# A nanobody on the sheet and loops of a DUF3859 domain

The surface this nanobody covers belongs to a bacterial DUF3859 domain-containing protein. It is a patch of β-strands, dotted with aromatic and acidic side chains and bordered by loops, one rich in glycine and proline. The structures here are modeled, so every effect on binding is a prediction rather than a measurement.

Target sequence: MAKKKPDVSMHSHGLYDGWDRESKDLPNLVKITTEIETALDVEFGYILRIRNARNSKITFRIEHPPFKGPGGGIAPPFVGELYVKTNDFRFFLGDTIWAPVEDKRGEWRLITWLDGEKVADKTLTMV

Starting nanobody: QVQLVESGGGLVQPGRSLRLSCAASGYLLRDLTTAWYRQAPGKQRELVASIYVDGSTDYADSVKGRFTISRDNGKNTVYLQMNSLKPEDTAVYYCNVQGSGYWGQGTQVTVSS

The predicted pose of the binder on its target:
């Protein structure tokens, strides 16, 4: 069986709606933008479409403004990994703004690798 | 894509303890920052505790000394041990992996006489 090459595209980026907690679906795009108004519960990020890559490893990093963790120290960059579940997979990377709101303003750089190859590197500005 | 399932909530009297669990599928929690948030009726969701990739922990002042976040990598589960519960701890508790964008239904904790 011949293997197809992985294909990654940015399906959307910007402002998304809130989660439907009764659904397994990803949030819906509200607006394609690189500038998003900072407010409580705003959801932002990007969705990648990843094809022909079942069982490949996603790793990610979010470089965020120097906001504080719950105890008051500066929170480190968000990092993580997961595996692609299907050969036509959608991956959301992003966050939802929480209180305090003001220290979330600034640049959020969202980076995704697939099996070590960078496949997305997008900066969104929370204004 | 990813699912987080919170469990362990319930109705308890003040001064009692509960342990919440956050079980993940699709993520390997050892390589992620996981946090517990809570939302009381009529209030904003607030960050309560974090456990970082290196295993270090951080807590909001309102729970420091009473709550302990921990991670069991073998079970791919993060816990919140809540001791000396007070009525003001009443809330729906959510776990969240930072960067996932996913929020489950949470687990209700009610502390009442």
């Amino acid at each position: 069986m011949a293997k197809k090459k992985p294909d990654v595209s940015m399906h959307s980026h910007g402002l998304y709606d809130g989660w439907d907690r009764e659904s397994k679906d990803l949030p819906n795009l509200v607006k394609i933008t690189t500038e998003i108004e900072t407010a409580l519960d705003v959801e932002f990020g990007y969705i990648l479409r990843i094809r022909n890559a079942r069982n490949s490893k996603i790793t990610f990093r979010i470089e965020h403004p120097p906001f504080k963790g719950p105890g008051g120290g500066i929170a480190p960059p968000f990092v993580g990994e997961l595996y692609v579940k299907t050969n036509d997979f959608r991956f959301f990377l992003g966050d939802t703004i929480w209180a305090p709101v003001e220290d979330k303003r600034g640049e959020w750089r969202l980076i995704t690798w697939l099996d070590g190859e960078k496949v997305a590197d997008k900066t969104l500005t929370m204004v | 894509q990813v699912q987080l399932v919170e469990s362990g909530g319930g109705l308890v009297q003040p001064g009692r303890s509960l342990r919440l669990s956050c079980a993940a599928s699709g993520y390997l929690l050892r390589d992620l920052t996981t946090a517990w948030y809570r939302q009381a009726p009529g209030k904003q969701r607030e960050l309560v505790a974090s456990i970082y990739v290196d295993g270090s922990t951080d807590y909001a002042d309102s729970v420091k000394g009473r709550f302990t976040i921990s991670r069991d990598n073998g079970k791919n589960t993060v816990y919140l041990q809540m001791n000396s519960l007070k009525p003001e701890d009443t809330a729906v508790y959510y776990c969240n992996v930072q960067g996932s964008g996913y929020w489950g239904q949470g687990t209700q904790v009610t502390v009442s006489s």

Numbering runs sequentially along each chain, without an antibody numbering scheme. Mutations are always in the binder, and each round modifies the running best, initially the starting nanobody.

## CDR1 and the target's strands

Round 1. Binder G26 grazes target K85, and T33 grazes target V79. Do G26D and T33R make the binder stick better?

Prediction: No, they make binding much worse. No reliable pose emerges. Either a stiffer backbone at 26 or a long cation at 33 could be responsible.

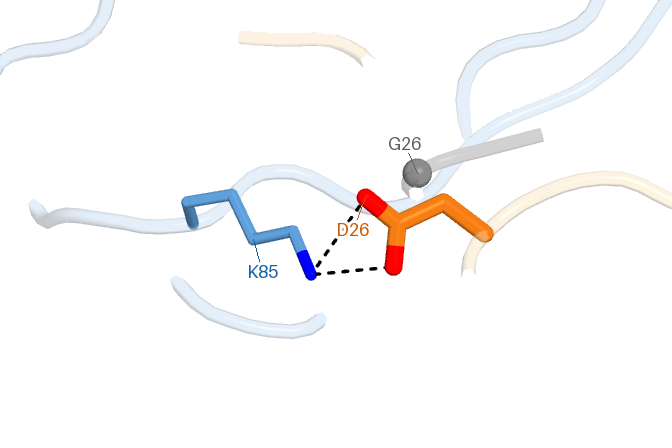
G26D beside target K85, with the old side chain gray, the new one orange and target residues blue. Dashes in these pictures mark polar contacts in a single prediction; the description keeps to bonds found in a majority of the models.

Round 2. Binder D31 rests against target E81, and S100 brushes target W19, F92 and G94. Are D31N and S100T harmful or helpful?

Prediction: Helpful, apparently. N31 keeps the packing and adds a backbone hydrogen bond with E81, while T100 hydrogen-bonds through its backbone to W19 and G94. Removing a negative charge beside E81 plausibly helps, though T100 may share the credit. Both carry forward.

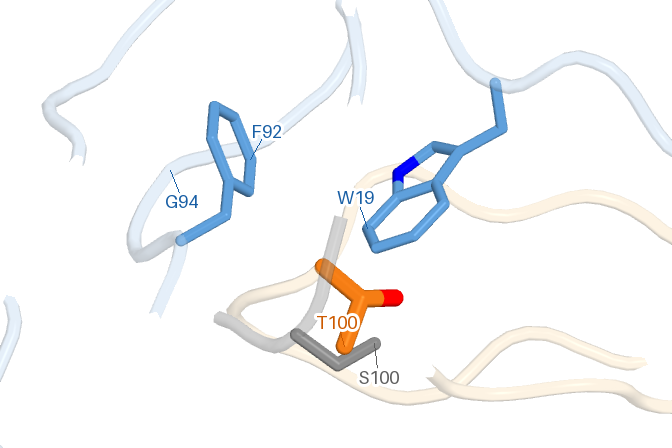
S100T with target W19, F92 and G94.

Round 3. Binder Y27 lies against target L82, and Y59 shares a backbone hydrogen bond with target G71. How does the Y27I, Y59W variant compare with the running best?

Prediction: It binds far more weakly, with no dependable placement. Isoleucine may cover L82 less well than a ring, but the mutations cannot be separated.

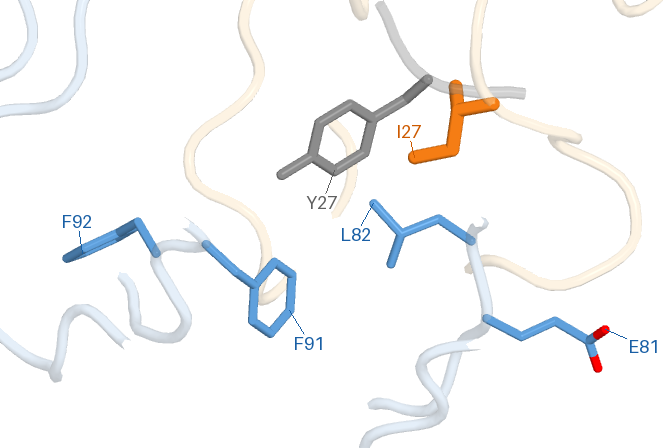
Y27I with target E81, L82, F91 and F92.

Round 4. Binder N31 pairs with target E81, T33 skims target V79, and T100 bonds to target W19 and G94. Would N31D, T33D and T100G be a step backward?

Prediction: Yes, binding worsens sharply, and the pose becomes uncertain. Renewed repulsion from E81 and a floppier CDR3 are both plausible causes.

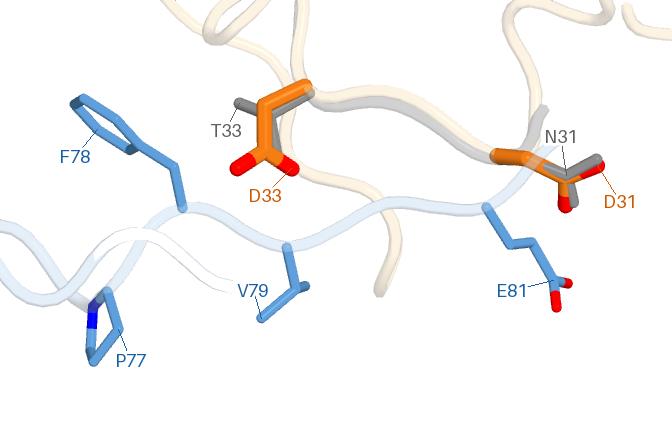
N31D and T33D with target P77, F78, V79 and E81.

Round 5. Binder L32 contacts target F60, and T33 skims target V79. In CDR2, D58 meets target P70 and the G71 backbone. What is the impact of L32F, T33D and D58H?

Prediction: Positive, most likely. The pose shifts, and F32 spreads across target F60, G80, E81 and L82. D33 touches target F78 and hydrogen-bonds to the V79 backbone. H58 lies along target K68, G69 and P70, bonding to the G69 backbone.

Framework R45 also gains a salt bridge with target D41, while a few other contacts lapse. Broader ring packing probably contributes, and T33D is evidently acceptable in this company. All three carry forward.

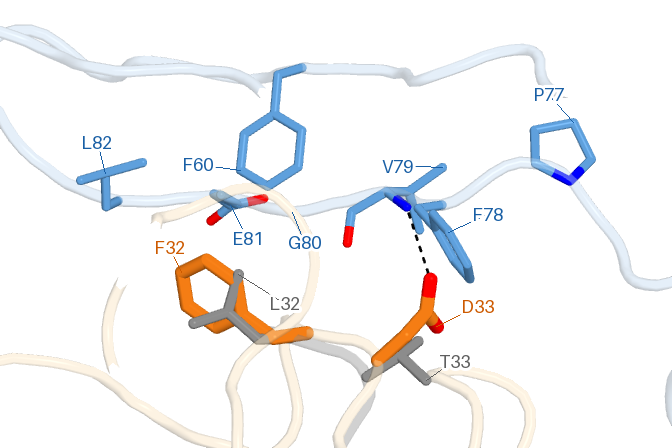
L32F and T33D with target F60 and P77 through L82.

Round 6. Binder N31 still pairs with target E81, and S56 touches target P70. Do N31D and S56R tighten binding?

Prediction: No, they weaken it greatly, leaving no trustworthy pose. D31 restores the like charges, but the starting design docks with it, so the bulky arginine may matter too.

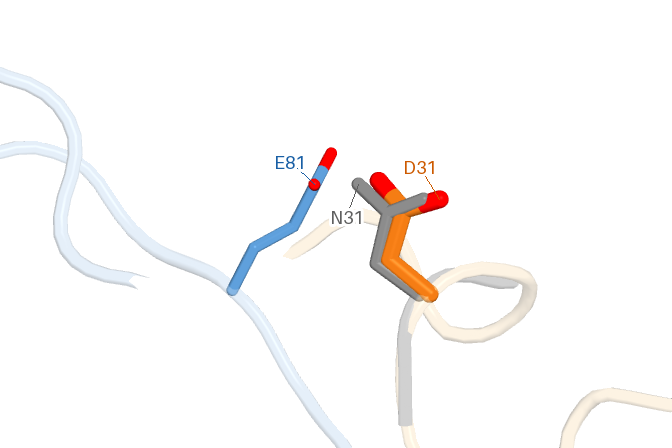
N31D beside target E81.

## CDR2, CDR3 and the flanking loops

Round 7. Binder Y52 sits against target P70, P76 and F78. G26 and Y102 only brush target K85 and L26, respectively. Are G26L, Y52R and Y102H harmful or helpful?

Prediction: Very harmful, apparently. The model cannot place the binder with confidence. Prolines pack well against aromatic rings, so arginine may be a poor substitute at 52.

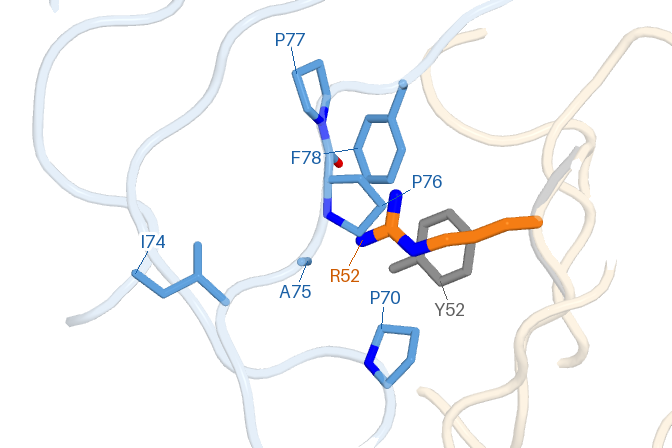
Y52R, laid onto the earlier design's pose, with target P70 and I74 through F78.

Round 8. Binder Q98 leans on target F78, and G101 grazes target E43 and F92. How does the Q98V, G101K variant bind by comparison?

Prediction: Much more weakly than the running best. Yet V98 retains F78, and K101 reaches target L26 and the K24 backbone. These contacts do not explain the drop.

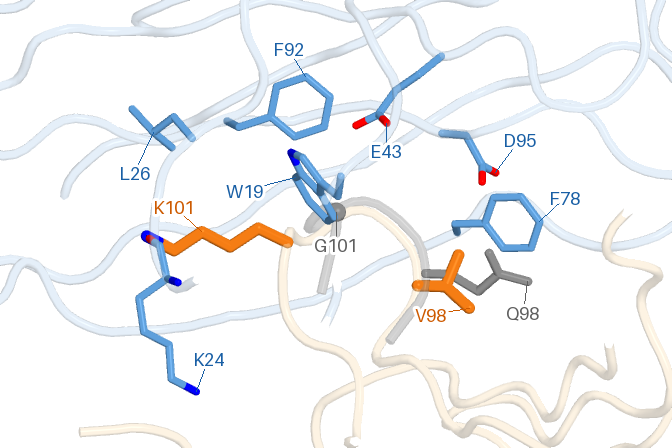
G101K and Q98V with target W19, K24, L26, E43, F78, F92 and D95.

Round 9. Binder N31 pairs with target E81, and H58 lines target K68 through P70. Would N31L and H58D set the binder back?

Prediction: Yes, a long way. L31 preserves the E81 contacts, but D58 gives up K68 and G69, keeping P70 and bonding to G71. Binder D33 and Y52 both lose target F78, suggesting that histidine helps seat its neighbors.

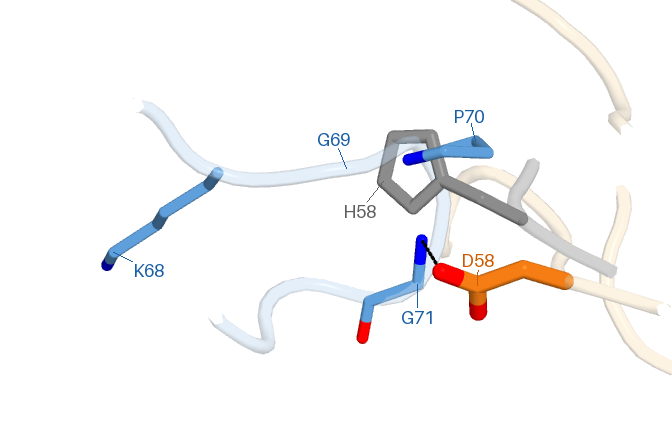
H58D with target K68, G69, P70 and G71.

## The aromatic contacts

Round 10. Binder Y27 covers target L82, and Y52 spans target P70, P76 and F78. How do Y27W and Y52W affect binding?

Prediction: Very negatively, most likely. No convincing complex forms. Both positions remain aromatic, so size, shape or a lost hydroxyl may matter.

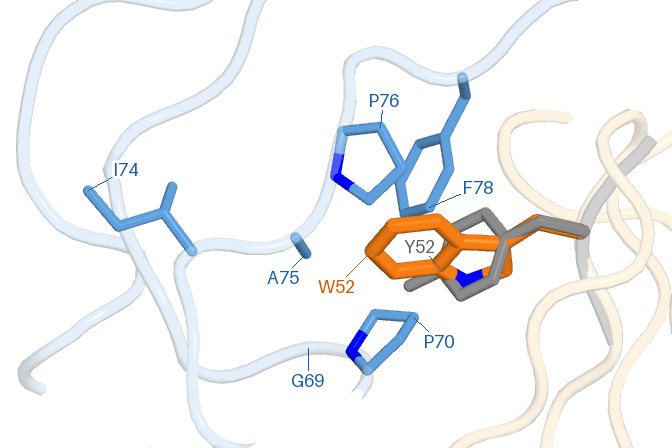
Y52W, laid onto the earlier design's pose, with target G69, P70, I74, A75, P76 and F78.

Round 11. Binder Y52 rests on the target's prolines, and G99 shares a backbone hydrogen bond with target G94. Do Y52V and G99V improve the grip?

Prediction: No, binding is far worse and the pose unresolved. Valine may be too short at 52, or too bulky at 99, where the backbones meet.

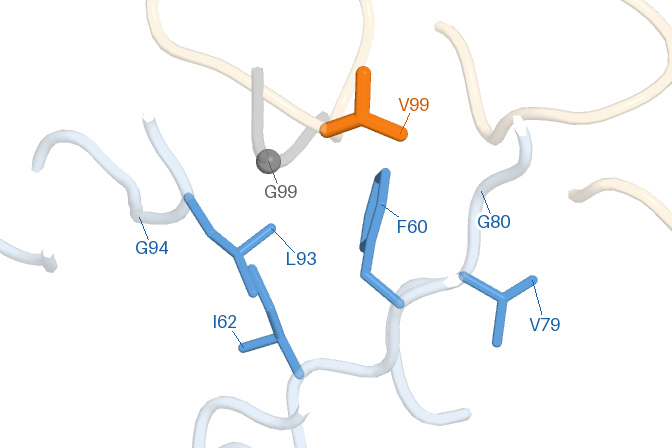
G99V, laid onto the earlier design's pose, with target F60, I62, V79, G80, L93 and G94.

Round 12. Binder Y27 meets target L82, and Y52 meets target P70, P76 and F78. Do Y27S and Y52I hurt or help?

Prediction: They appear to hurt badly, and the binder finds no firm position. Removing both rings probably sacrifices too much packing surface.

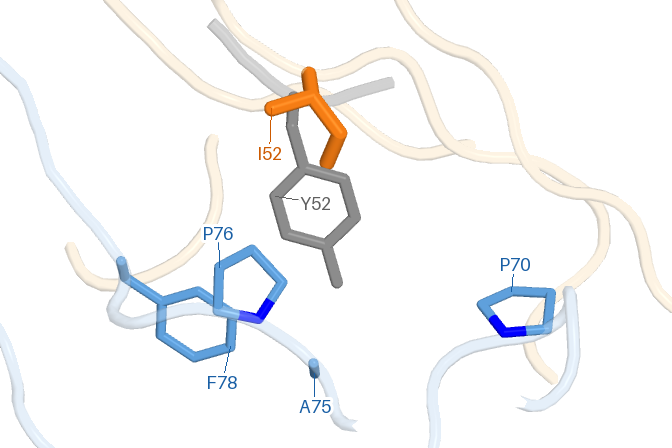
Y52I with target P70, A75, P76 and F78.

Round 13. Binder F32 covers target F60 and G80 through L82, H58 follows target K68 through P70, and Q98 touches target F78. How does the F32L, H58D, Q98P variant compare?

Prediction: It binds far less tightly. L32 retains only F60 and D58 only P70, while P98 still touches F78. Binder D33 loses its F78 packing and V79 hydrogen bond, and the R45 salt bridge disappears. Undoing much of round 5 is a likely cause, though proline could also distort CDR3.

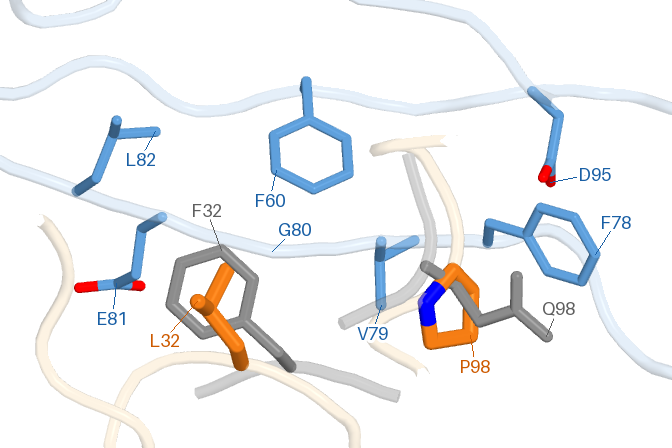
F32L and Q98P with target F60, F78 through L82, and D95.

Round 14. Binder F32 occupies the patch by target F60, G99 pairs with target G94, and G101 skims target E43 and F92. Would F32W, G99T and G101L be a step backward?

Prediction: Yes, a large one, with no credible pose. All three add bulk, so crowding is a reasonable guess.

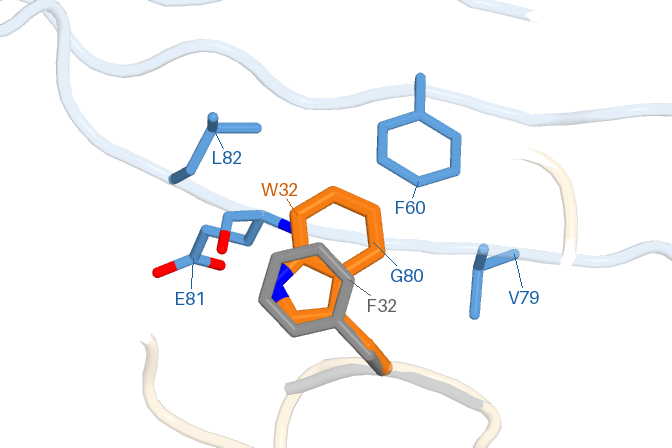
F32W, laid onto the earlier design's pose, with target F60 and V79 through L82.

Round 15. Binder G26 grazes target K85, Y52 lies on the proline patch, and T100 brushes target F92 and G94. What effect do G26D, Y52W and T100W have?

Prediction: Strongly negative, most likely. Docking is again uncertain. The tryptophans may not fit, and as in round 1, an acid offered to K85 does not rescue the variant.

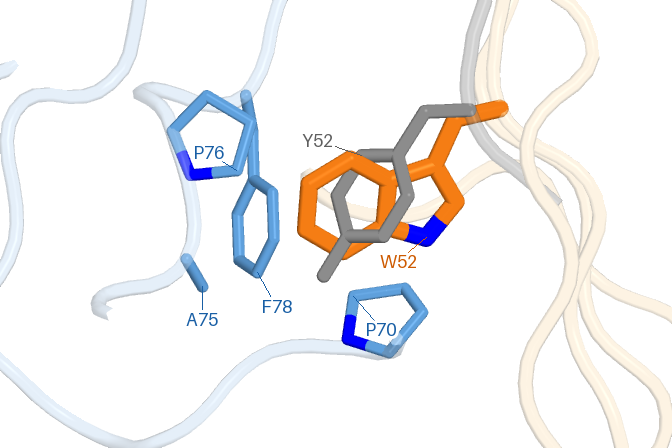
Y52W with target P70, A75, P76 and F78.

Round 16. Binder D33 and H58 hydrogen-bond to the backbones of target V79 and G69, respectively, and Y52 contacts target P70, P76 and F78. Do D33E, Y52H and H58F make the binder stick better?

Prediction: No, much worse, without a settled pose. Glutamate may overreach, histidine offers a smaller ring, and phenylalanine lacks histidine's hydrogen-bonding nitrogens.

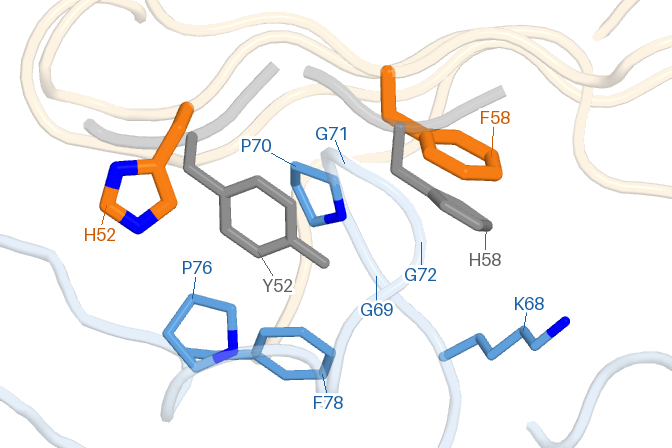
H58F and Y52H with target K68 through G72, P76 and F78.

## Around target F78

Round 17. Binder D54 has no lasting target contact, and Q98 leans on target F78. Are D54S and Q98K harmful or helpful?

Prediction: Helpful, apparently. K98 keeps F78 and adds a salt bridge with target D95, while S54 stays out of steady contact. Lysine's hydrocarbon stem and charged tip seem to suit this spot, though shedding an acid at 54 could also help. Both carry forward.

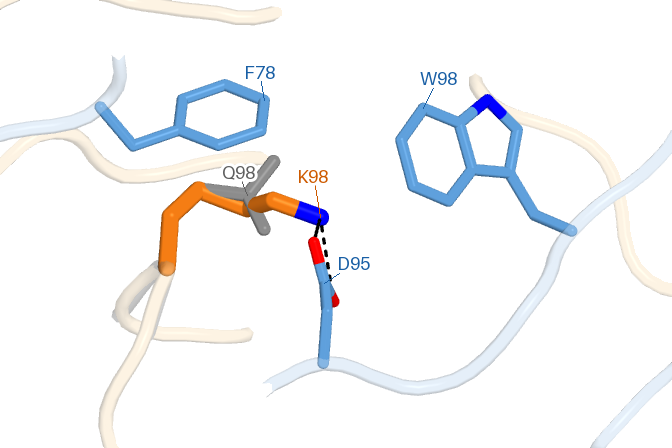
Q98K with target F78, D95 and W98.

Round 18. Binder N31 pairs with target E81, while D33 touches target F78 and bonds to V79 through both backbone and side chain. How does the N31S, D33F variant compare with the running best?

Prediction: It binds much more weakly. Both new residues still pack, but the hydrogen bonds to E81 and V79 vanish. Binder G26 also loses its bond to target K85, and Y52 leaves F78. Packing alone apparently cannot replace this backbone pairing.

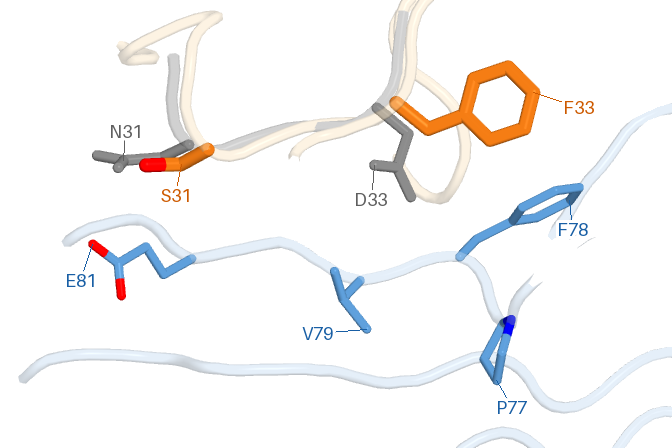
N31S and D33F with target P77, F78, V79 and E81.

## What the target wants

The best design comes from round 17 and is predicted to bind far better than the start. It carries D31N, L32F, T33D, D54S, D58H, Q98K and S100T.

Final nanobody: QVQLVESGGGLVQPGRSLRLSCAASGYLLRNFDTAWYRQAPGKQRELVASIYVSGSTHYADSVKGRFTISRDNGKNTVYLQMNSLKPEDTAVYYCNVKGTGYWGQGTQVTVSS

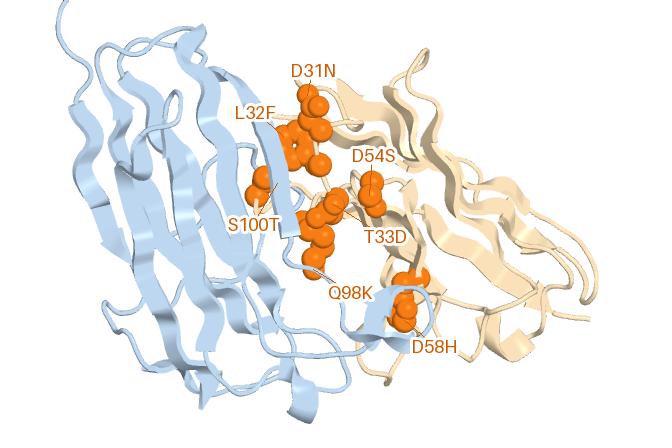
The final complex, with the target pale blue, the binder pale orange and side chains that differ from the start as orange spheres.

The predictions favor a CDR1 that pairs with the target's backbone: neutral asparagine at 31 beside E81, phenylalanine at 32 over F60 and L82, and short, polar aspartate at 33 against V79. Binder Y27 adds packing on target L82 and K85.

In CDR2, they favor tyrosine at 52 on target P70, P76 and F78, and histidine at 58 along target K68 through P70. In CDR3, they favor lysine at 98 for target F78 and D95, glycine at 99 against target G94, and threonine at 100 by target F60. Framework R45 supplies a salt bridge to target D41.

The predictions discourage an acid at 31 or 58, replacing Y27 or Y52, and adding side chains at G26, G99 or G101. Because every round combines mutations, these preferences are inferences from groups of changes.